# Reading substitutions in a minibinder against an N-acetyltransferase domain

The target is a bacterial N-acetyltransferase domain-containing protein. Its site combines helix faces, strands and loops, and a 91-residue minibinder meets it with its third and fourth helices.

Target sequence: MIKIRAAKPADANQIAAIYAPYVAASAVSFETDPPNAQSMRGRMAKAADRYPWLVATSEDADVVLGYAYANSFRDRPAYHWTVETSIYVAGDLQRQGVGRLLYSALIATLRAQDYVQAIAALAMPNEHTISLHESLGFRRAGMFREVGYKHGQWRDIGFWQLELTDSASPPPNPKPFSEVGVVGPY

Starting binder: MDKKAKKLVEKSYEKLVKIFEKFSKEKIINEKELKKDIAKILSKLSAKNALKLLKLYNERKEPFMEKNPIAANSMAVAMFQIVQELKKKEQ

Predicted complex (target, then binder):
């Protein structure tokens, strides 16, 4: 019933609509002004062929139920094989397995691209999101205390890490997303 | 195609437009109230016709997404959930 596919530019308006409540009504995102569809399309385009953007859709109606993506962890070249991952699910669907299915596909895709490490930055407290990440094999890597200020409060950020592939020496360059495609559903 | 089912879906779509107009004026969307209003329309339909209605809404979504993207998307997600509930009842 749920299909996982690569995001298309036309998905940007539904993606922005999913993300906006997380920005406006919570501290889950450290952004303060929700991006509109045009800005979101720009972010998706910046991933180019390096980083996957995936959507979970209703198979029959192509309603976007959630999205997940990777981007660079840090800009310096030595970080080339490490990605930062993010996932957002439409509000009421958070408990219905959409997040696990979507993130599993993202992880499988990143592995097929030969990325080595995935890092997730989690605004704290967030027990549900931590549980999701740990169920997928992420483990806590660190905590920065009171590094973000939002909604009148200082916020902690925790980092969870997943080993995607064994580290070759030298590592092969990550494959383009277009070469591997979406890996799944499984 | 069944002309009677098509007319029912089009009538139901006009009711969805009214729901959108109601919630598009609100600064903060009451998701529970929205889903309740959507359910009143979809629960009178078979799962098949409710799915056709969701597809029709999604095909015509652009003006709604321009006006209030959060309300427009919340409607689509609510309809998806209710279609799933209707399919389970009919199994």
């Amino acid at each position: 019933m749920i299909k996982i596919r690569a995001a298309k530019p036309a998905d940007a308006n539904q993606i922005a609509a999913i993300y906006a409540p997380y920005v406006a009504a919570s501290a889950v995102s450290f952004e303060t002004d929700p991006p509109n569809a045009q800005s979101m399309r720009g972010r998706m385009a910046k991933a180019a062929d390096r980083y996957p953007w995936l959507v979970a859709t209703s198979e029959d109606a192509d309603v976007v139920l959630g999205y997940a993506y990777a981007n660079s962890f840090r800009d310096r070249p030595a970080y080339h094989w490490t990605v930062e991952t993010s996932i957002y699910v439409a509000g009421d669907l958070q408990r219905q397995g959409v997040g696990r299915l979507l993130y599993s596909a993202l992880i499988a895709t990143l592995r097929a691209q030969d990325y080595v490490q995935a890092i997730a930055a989690l605004a704290m407290p967030n027990e549900h999101t931590i549980s999701l990440h740990e169920s997928l094999g992420f483990r806590r890597a660190g905590m920065f205390r009171e590094v973000g200020y939002k909604h009148g409060q200082w916020r902690d950020i925790g980092f969870w890490q997943l080993e995607l592939t064994d580290s070759a020496s030298p590592p092969p360059n990550p494959k383009p997303f277009s070469e591997v495609g979406v890996v799944g559903p499984y | 195609m069944d002309k009677k089912a098509k007319k029912l879906v089009e009538k139901s779509y006009e009711k969805l437009v009214k729901i959108f107009e109601k919630f598009s004026k609100e600064k903060i969307i009451n998701e529970k109230e929205l889903k309740k209003d959507i359910a009143k329309i979809l629960s009178k339909l078979s799962a098949k016709n409710a799915l056709k209605l969701l597809k029709l809404y999604n095909e015509r979504k652009e003006p709604f997404m321009e006006k209030n993207p959060i309300a427009a998307n919340s409607m689509a997600v609510a309809m998806f959930q209710i279609v799933q509930e209707l399919k389970k009842k009919e199994q």

Nothing here is measured; all structures and binding effects are model predictions. Every substitution is in the binder, and each mutant is built on and compared with the current lead, initially the starting design.

## V77F

Would V77F likely compromise the binder's hold on the target?

Result: Yes, the predicted hold loosens. In helix 4, valine rests against target A90 and L93. Phenylalanine keeps A90 and reaches I18, V63 and L65, but leaves L93. Despite further contacts gained elsewhere, the ring may be too bulky here.

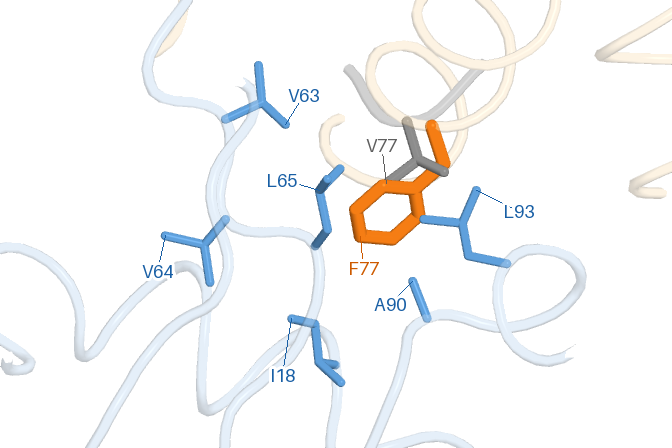
V77F beside target I18, V63, L65, A90 and L93, with the old side chain gray, the new one orange and the target blue. Throughout, dashed lines are the polar contacts of just the one model drawn; only those that persist from model to model count as bonds in the text.

## Q81M

Does Q81M weaken or strengthen binding?

Result: It greatly weakens predicted binding. Glutamine in helix 4 lies against target L93, whereas the methionine mutant cannot be placed reliably. A leucine neighbor evidently does not guarantee that a nonpolar side chain will suit.

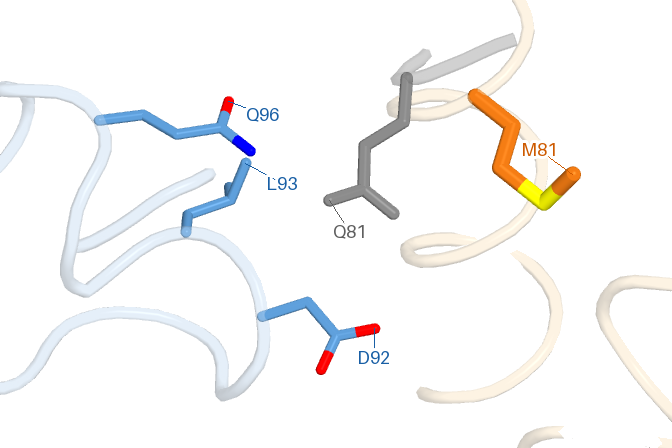
Q81M, overlaid on the earlier design's pose, near target D92, L93 and Q96.

## K55L

If K55L were adopted, would it be worth keeping?

Result: No, modelled binding declines sharply. Lysine in helix 3 leans on target D60 and A61; with leucine, the binder's position becomes uncertain. Positive charge may matter beside this acidic loop.

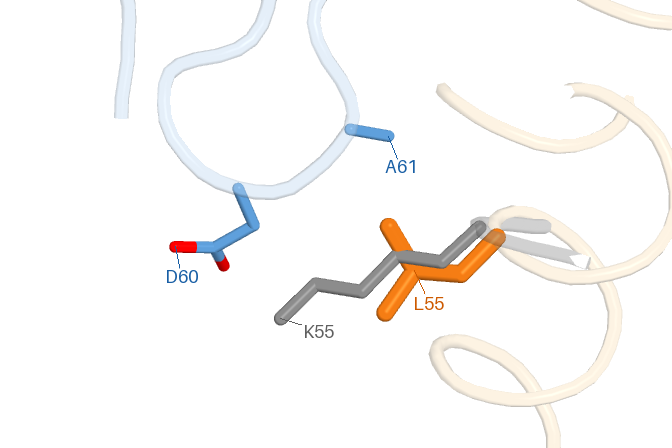
K55L near target D60 and A61.

## L51N

Would L51N likely loosen the binder's grip?

Result: Unlikely; the predicted grip stays about the same. In helix 3, leucine's packing against target D60 gives way to a hydrogen bond from asparagine, apparently an even trade. Leucine stays.

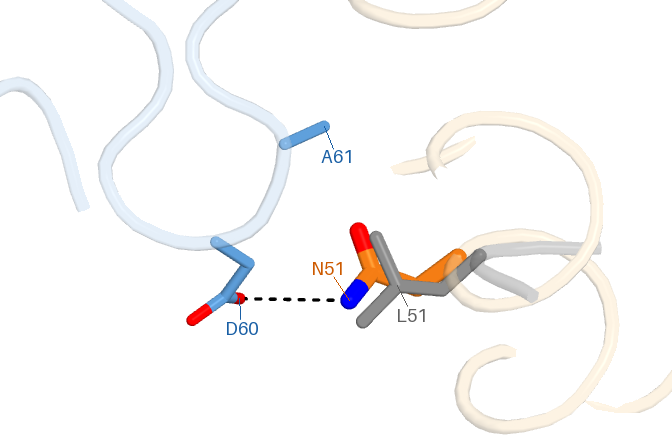
L51N near target D60 and A61.

## L51Y and K61D

Do L51Y and K61D together weaken or strengthen binding?

Result: They weaken it greatly in the prediction. The original helix 3 residues contact target D60 and graze Q14, respectively, but the mutant has no dependable placement. Either the added bulk or the charge reversal near an acidic loop could be responsible.

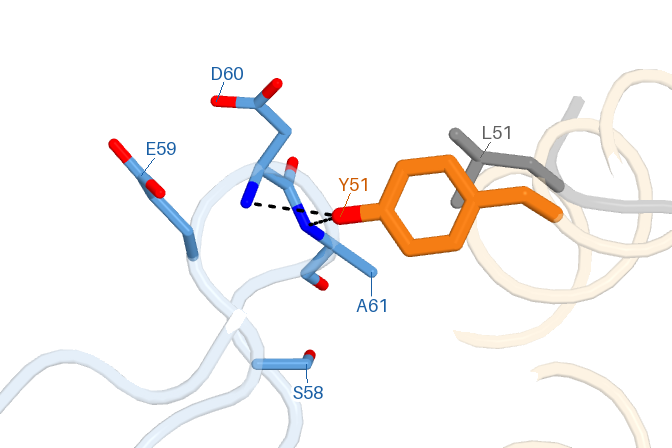
L51Y near target S58, E59, D60 and A61.

## M65P and Q81R

Would M65P with Q81R be worth keeping?

Result: No, computed binding declines. Arginine keeps the contact with target L93 and adds a salt bridge and a hydrogen bond to D92's backbone. Proline loses methionine's packing on target N13 and Q14 and may distort helix 3. That could outweigh arginine's gains, though the effects are not separated.

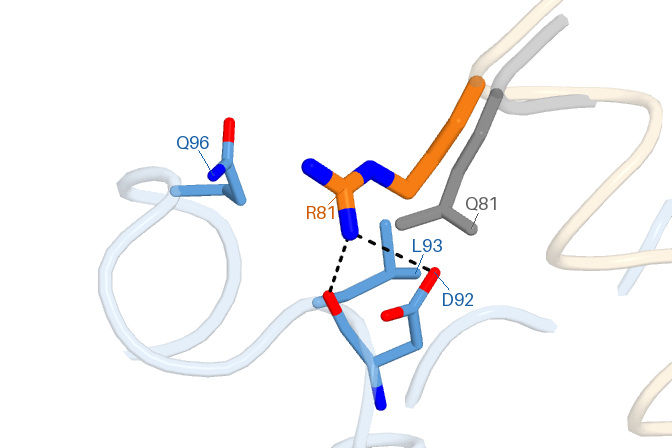
Q81R near target D92, L93 and Q96.

## N73Q

Would N73Q likely compromise the hold?

Result: Unlikely; the predicted hold tightens greatly. Asparagine in helix 4 only rests on target A17. Glutamine keeps that contact, packs against Q14, and hydrogen bonds to both Q14 and the backbone of V64. One extra methylene seems to bring the amide within reach of these partners. This mutant becomes the current lead.

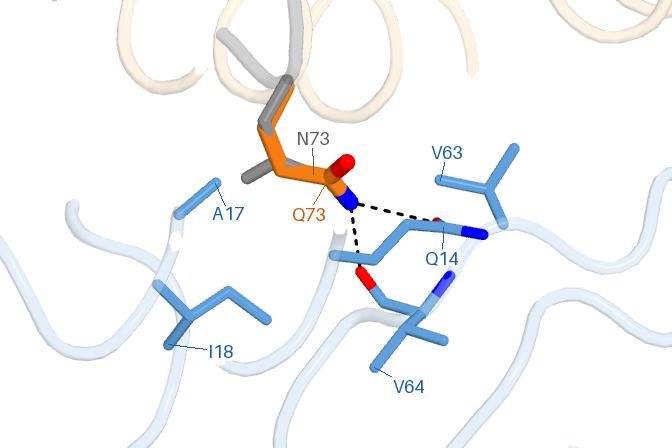
N73Q among target Q14, A17, I18, V63 and V64.

## E31Y

Does E31Y weaken or strengthen binding?

Result: Neither; predicted binding is about steady. Glutamate in helix 2 has no lasting target contact, while tyrosine reaches G91 and D92. Binder K55 and K61 lose packing contacts, perhaps offsetting the gain. The current lead stays.

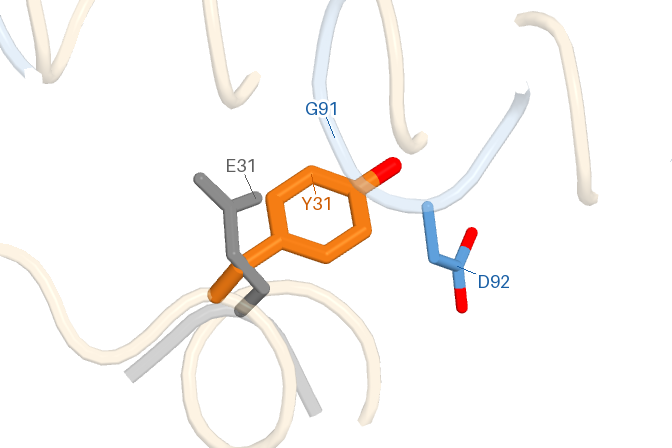
E31Y near target G91 and D92.

## K61Y

Would K61Y be worth adopting?

Result: No, modelled binding falls steeply. In the current lead, this lysine packs against target Q14 and hydrogen bonds to it. Tyrosine retains only the packing, suggesting that a rigid ring cannot replace the flexible, charged donor.

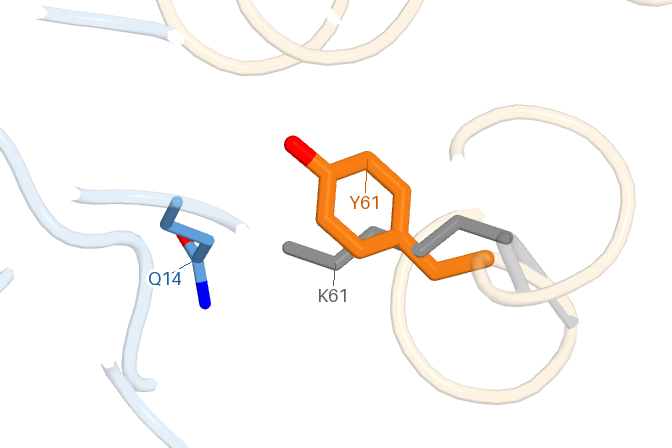
K61Y beside target Q14.

## Q73L

Would Q73L likely undermine the hold?

Result: Yes, severely, by prediction. Leucine lies against target Q14, A17 and I18 but cannot form glutamine's hydrogen bonds, and binder V77 loses touch with target A90. Nonpolar packing alone appears insufficient here.

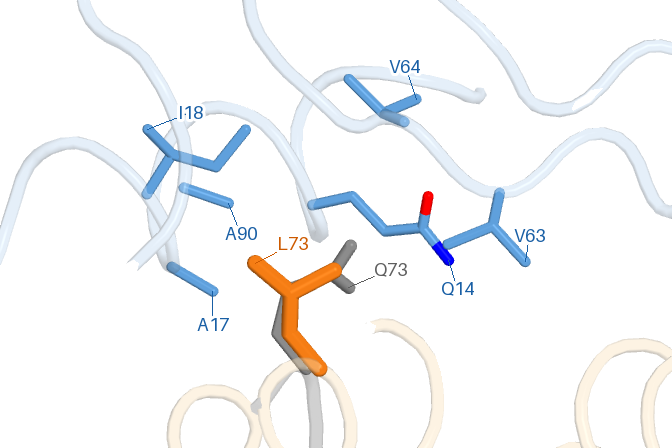
Q73L among target Q14, A17, I18, V64 and A90.

## I29M and Q73N

Do I29M and Q73N together weaken or strengthen binding?

Result: They greatly weaken computed binding. Loop position 29 makes no sustained target contact with either side chain. Asparagine at 73 retreats to target A17, losing Q14 and V64. Since this undoes the earlier gain, the shorter amide is the probable cause.

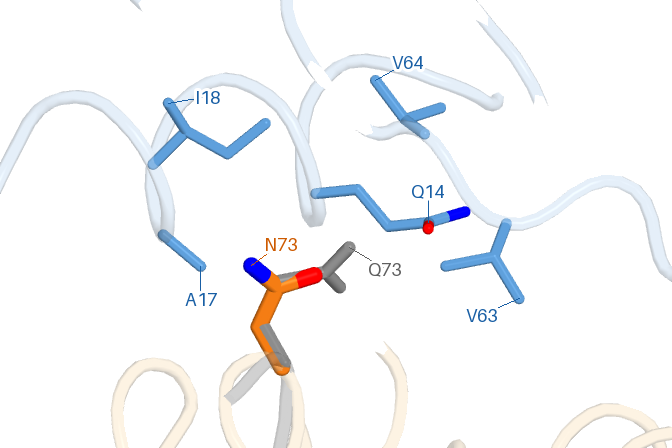
Q73N among target Q14, A17, I18, V63 and V64.

## Q81L

If Q81L were adopted, would it be worth keeping?

Result: No, predicted binding drops sharply. Glutamine rests on target L93, but leucine, like methionine, leaves the binding arrangement unresolved. With target D92 and Q96 nearby, this position plausibly needs a polar tip.

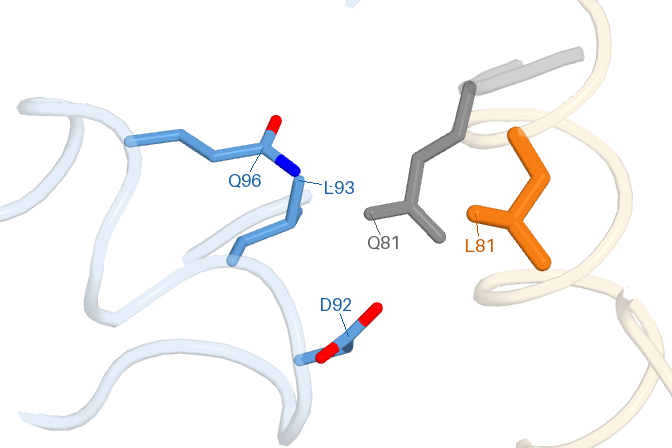
Q81L, overlaid on the earlier design's pose, near target D92, L93 and Q96.

## L54K and A76R

Would L54K with A76R likely compromise the hold?

Result: Yes, the modelled hold suffers greatly. Leucine in helix 3 and alanine in helix 4 both touch target V63, and leucine also meets A61. The mutant finds no convincing fit. Long, charged side chains probably suit this nonpolar patch poorly, though either alone might explain the loss.

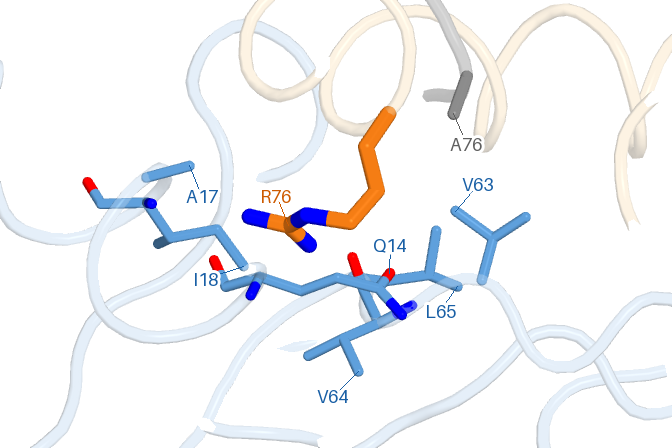
A76R, overlaid on the earlier design's pose, near target Q14, A17, I18, V63, V64 and L65.

## I70F and F80Y

Do I70F and F80Y together weaken or strengthen binding?

Result: They weaken predicted binding. In helix 4, isoleucine covers target A20 and P21, while phenylalanine keeps only P21. Tyrosine at 80 preserves the contacts with target S58 and L65. Losing A20 may be the cost, but the added hydroxyl could also contribute.

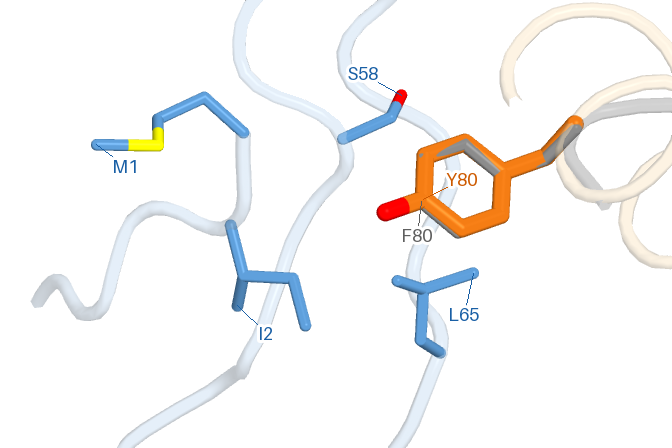
F80Y near target M1, I2, S58 and L65.

## N58M and Q84E

Would N58M with Q84E be worth keeping?

Result: Yes, computed binding improves. In helix 3, methionine trades asparagine's hydrogen bond to the backbone of target A61 for packing on V63, a natural nonpolar partner. In helix 4, glutamine's packing on target M1 becomes a hydrogen bond from glutamate to M1's backbone. Either could supply the gain, and both enter the current lead.

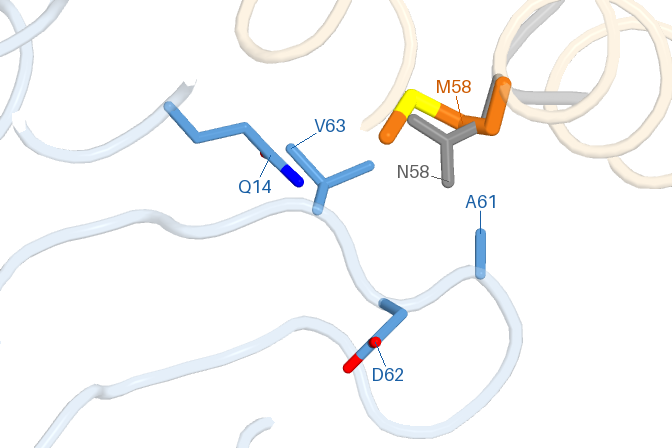
N58M near target Q14, A61, D62 and V63.

## L51F and M58A

Would L51F with M58A likely loosen the grip?

Result: Yes, the predicted grip loosens greatly. Phenylalanine still meets target D60, but alanine only brushes A61 and V63. Binder L54 also loses V63, and binder K55 and K87 lose D60, the latter a salt bridge. Either substitution could have shifted the binder along this loop.

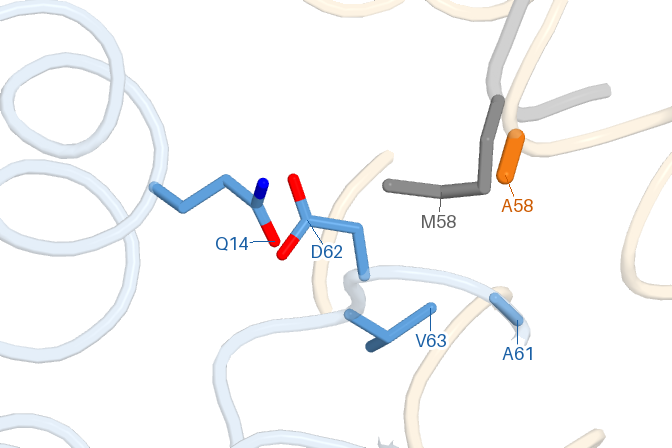
M58A near target Q14, A61, D62 and V63.

## E84A

Does E84A weaken or strengthen binding?

Result: Neither; modelled binding barely changes. Alanine gives up the hydrogen bond to target M1 and has no stable contact, so that bond looks dispensable. This hints that N58M drove the earlier paired gain, although it is never tested alone. Glutamate stays.

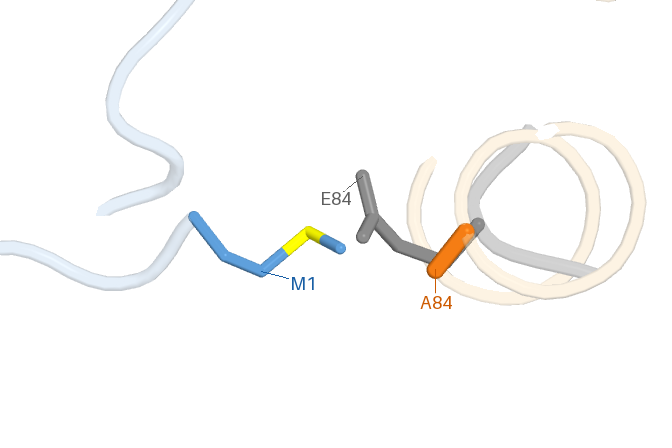
E84A near target M1.

## The final design

The best design carries N58M, N73Q and Q84E. It is predicted to bind far better than the start, with a confidently modelled interface.

Final binder: MDKKAKKLVEKSYEKLVKIFEKFSKEKIINEKELKKDIAKILSKLSAKNALKLLKLYMERKEPFMEKNPIAAQSMAVAMFQIVEELKKKEQ

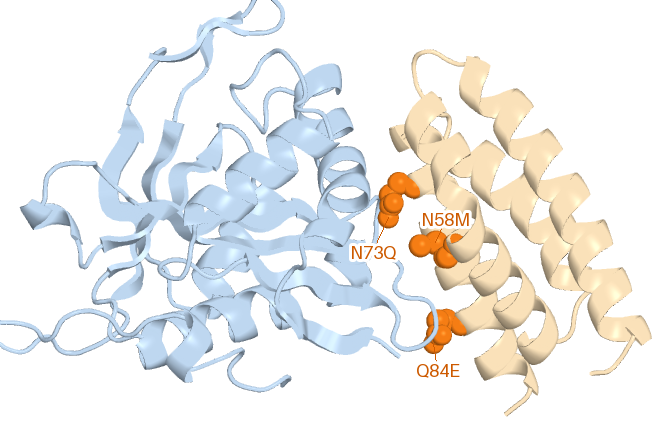
The final complex, with the target pale blue, the binder pale orange and side chains that differ from the start as orange spheres.

## What this target wants

The predictions most clearly favor glutamine at binder position 73, long and polar enough to hydrogen bond with target Q14 and the backbone of V64. They also favor lysines at binder 55 and 61, facing target D60 and Q14, and polar glutamine at 81, beside target L93. Binder K87 adds a salt bridge to target D60.

Nonpolar packing completes the modelled interface. Binder L54, M58 and A76 gather around target V63, and binder V77 meets target A90 and L93. Binder M65, I70 and F80 cover the target's N13 and Q14, A20 and P21, and I2, S58 and L65, respectively, though those three are changed only in pairs. Binder positions 31, 51 and 84 tolerate tyrosine, asparagine and alanine, respectively, without predicted gain.

The predictions disfavor aromatic rings at binder 61 and 77, leucine at 55, leucine or methionine at 81, and a shorter or nonpolar side chain at 73. Paired substitutions also caution against charges at 54 and 76, rings at 51 and 70, alanine at 58 and proline at 65. Added contacts alone do not ensure better predicted binding; a side chain's reach and chemistry need to match its partners.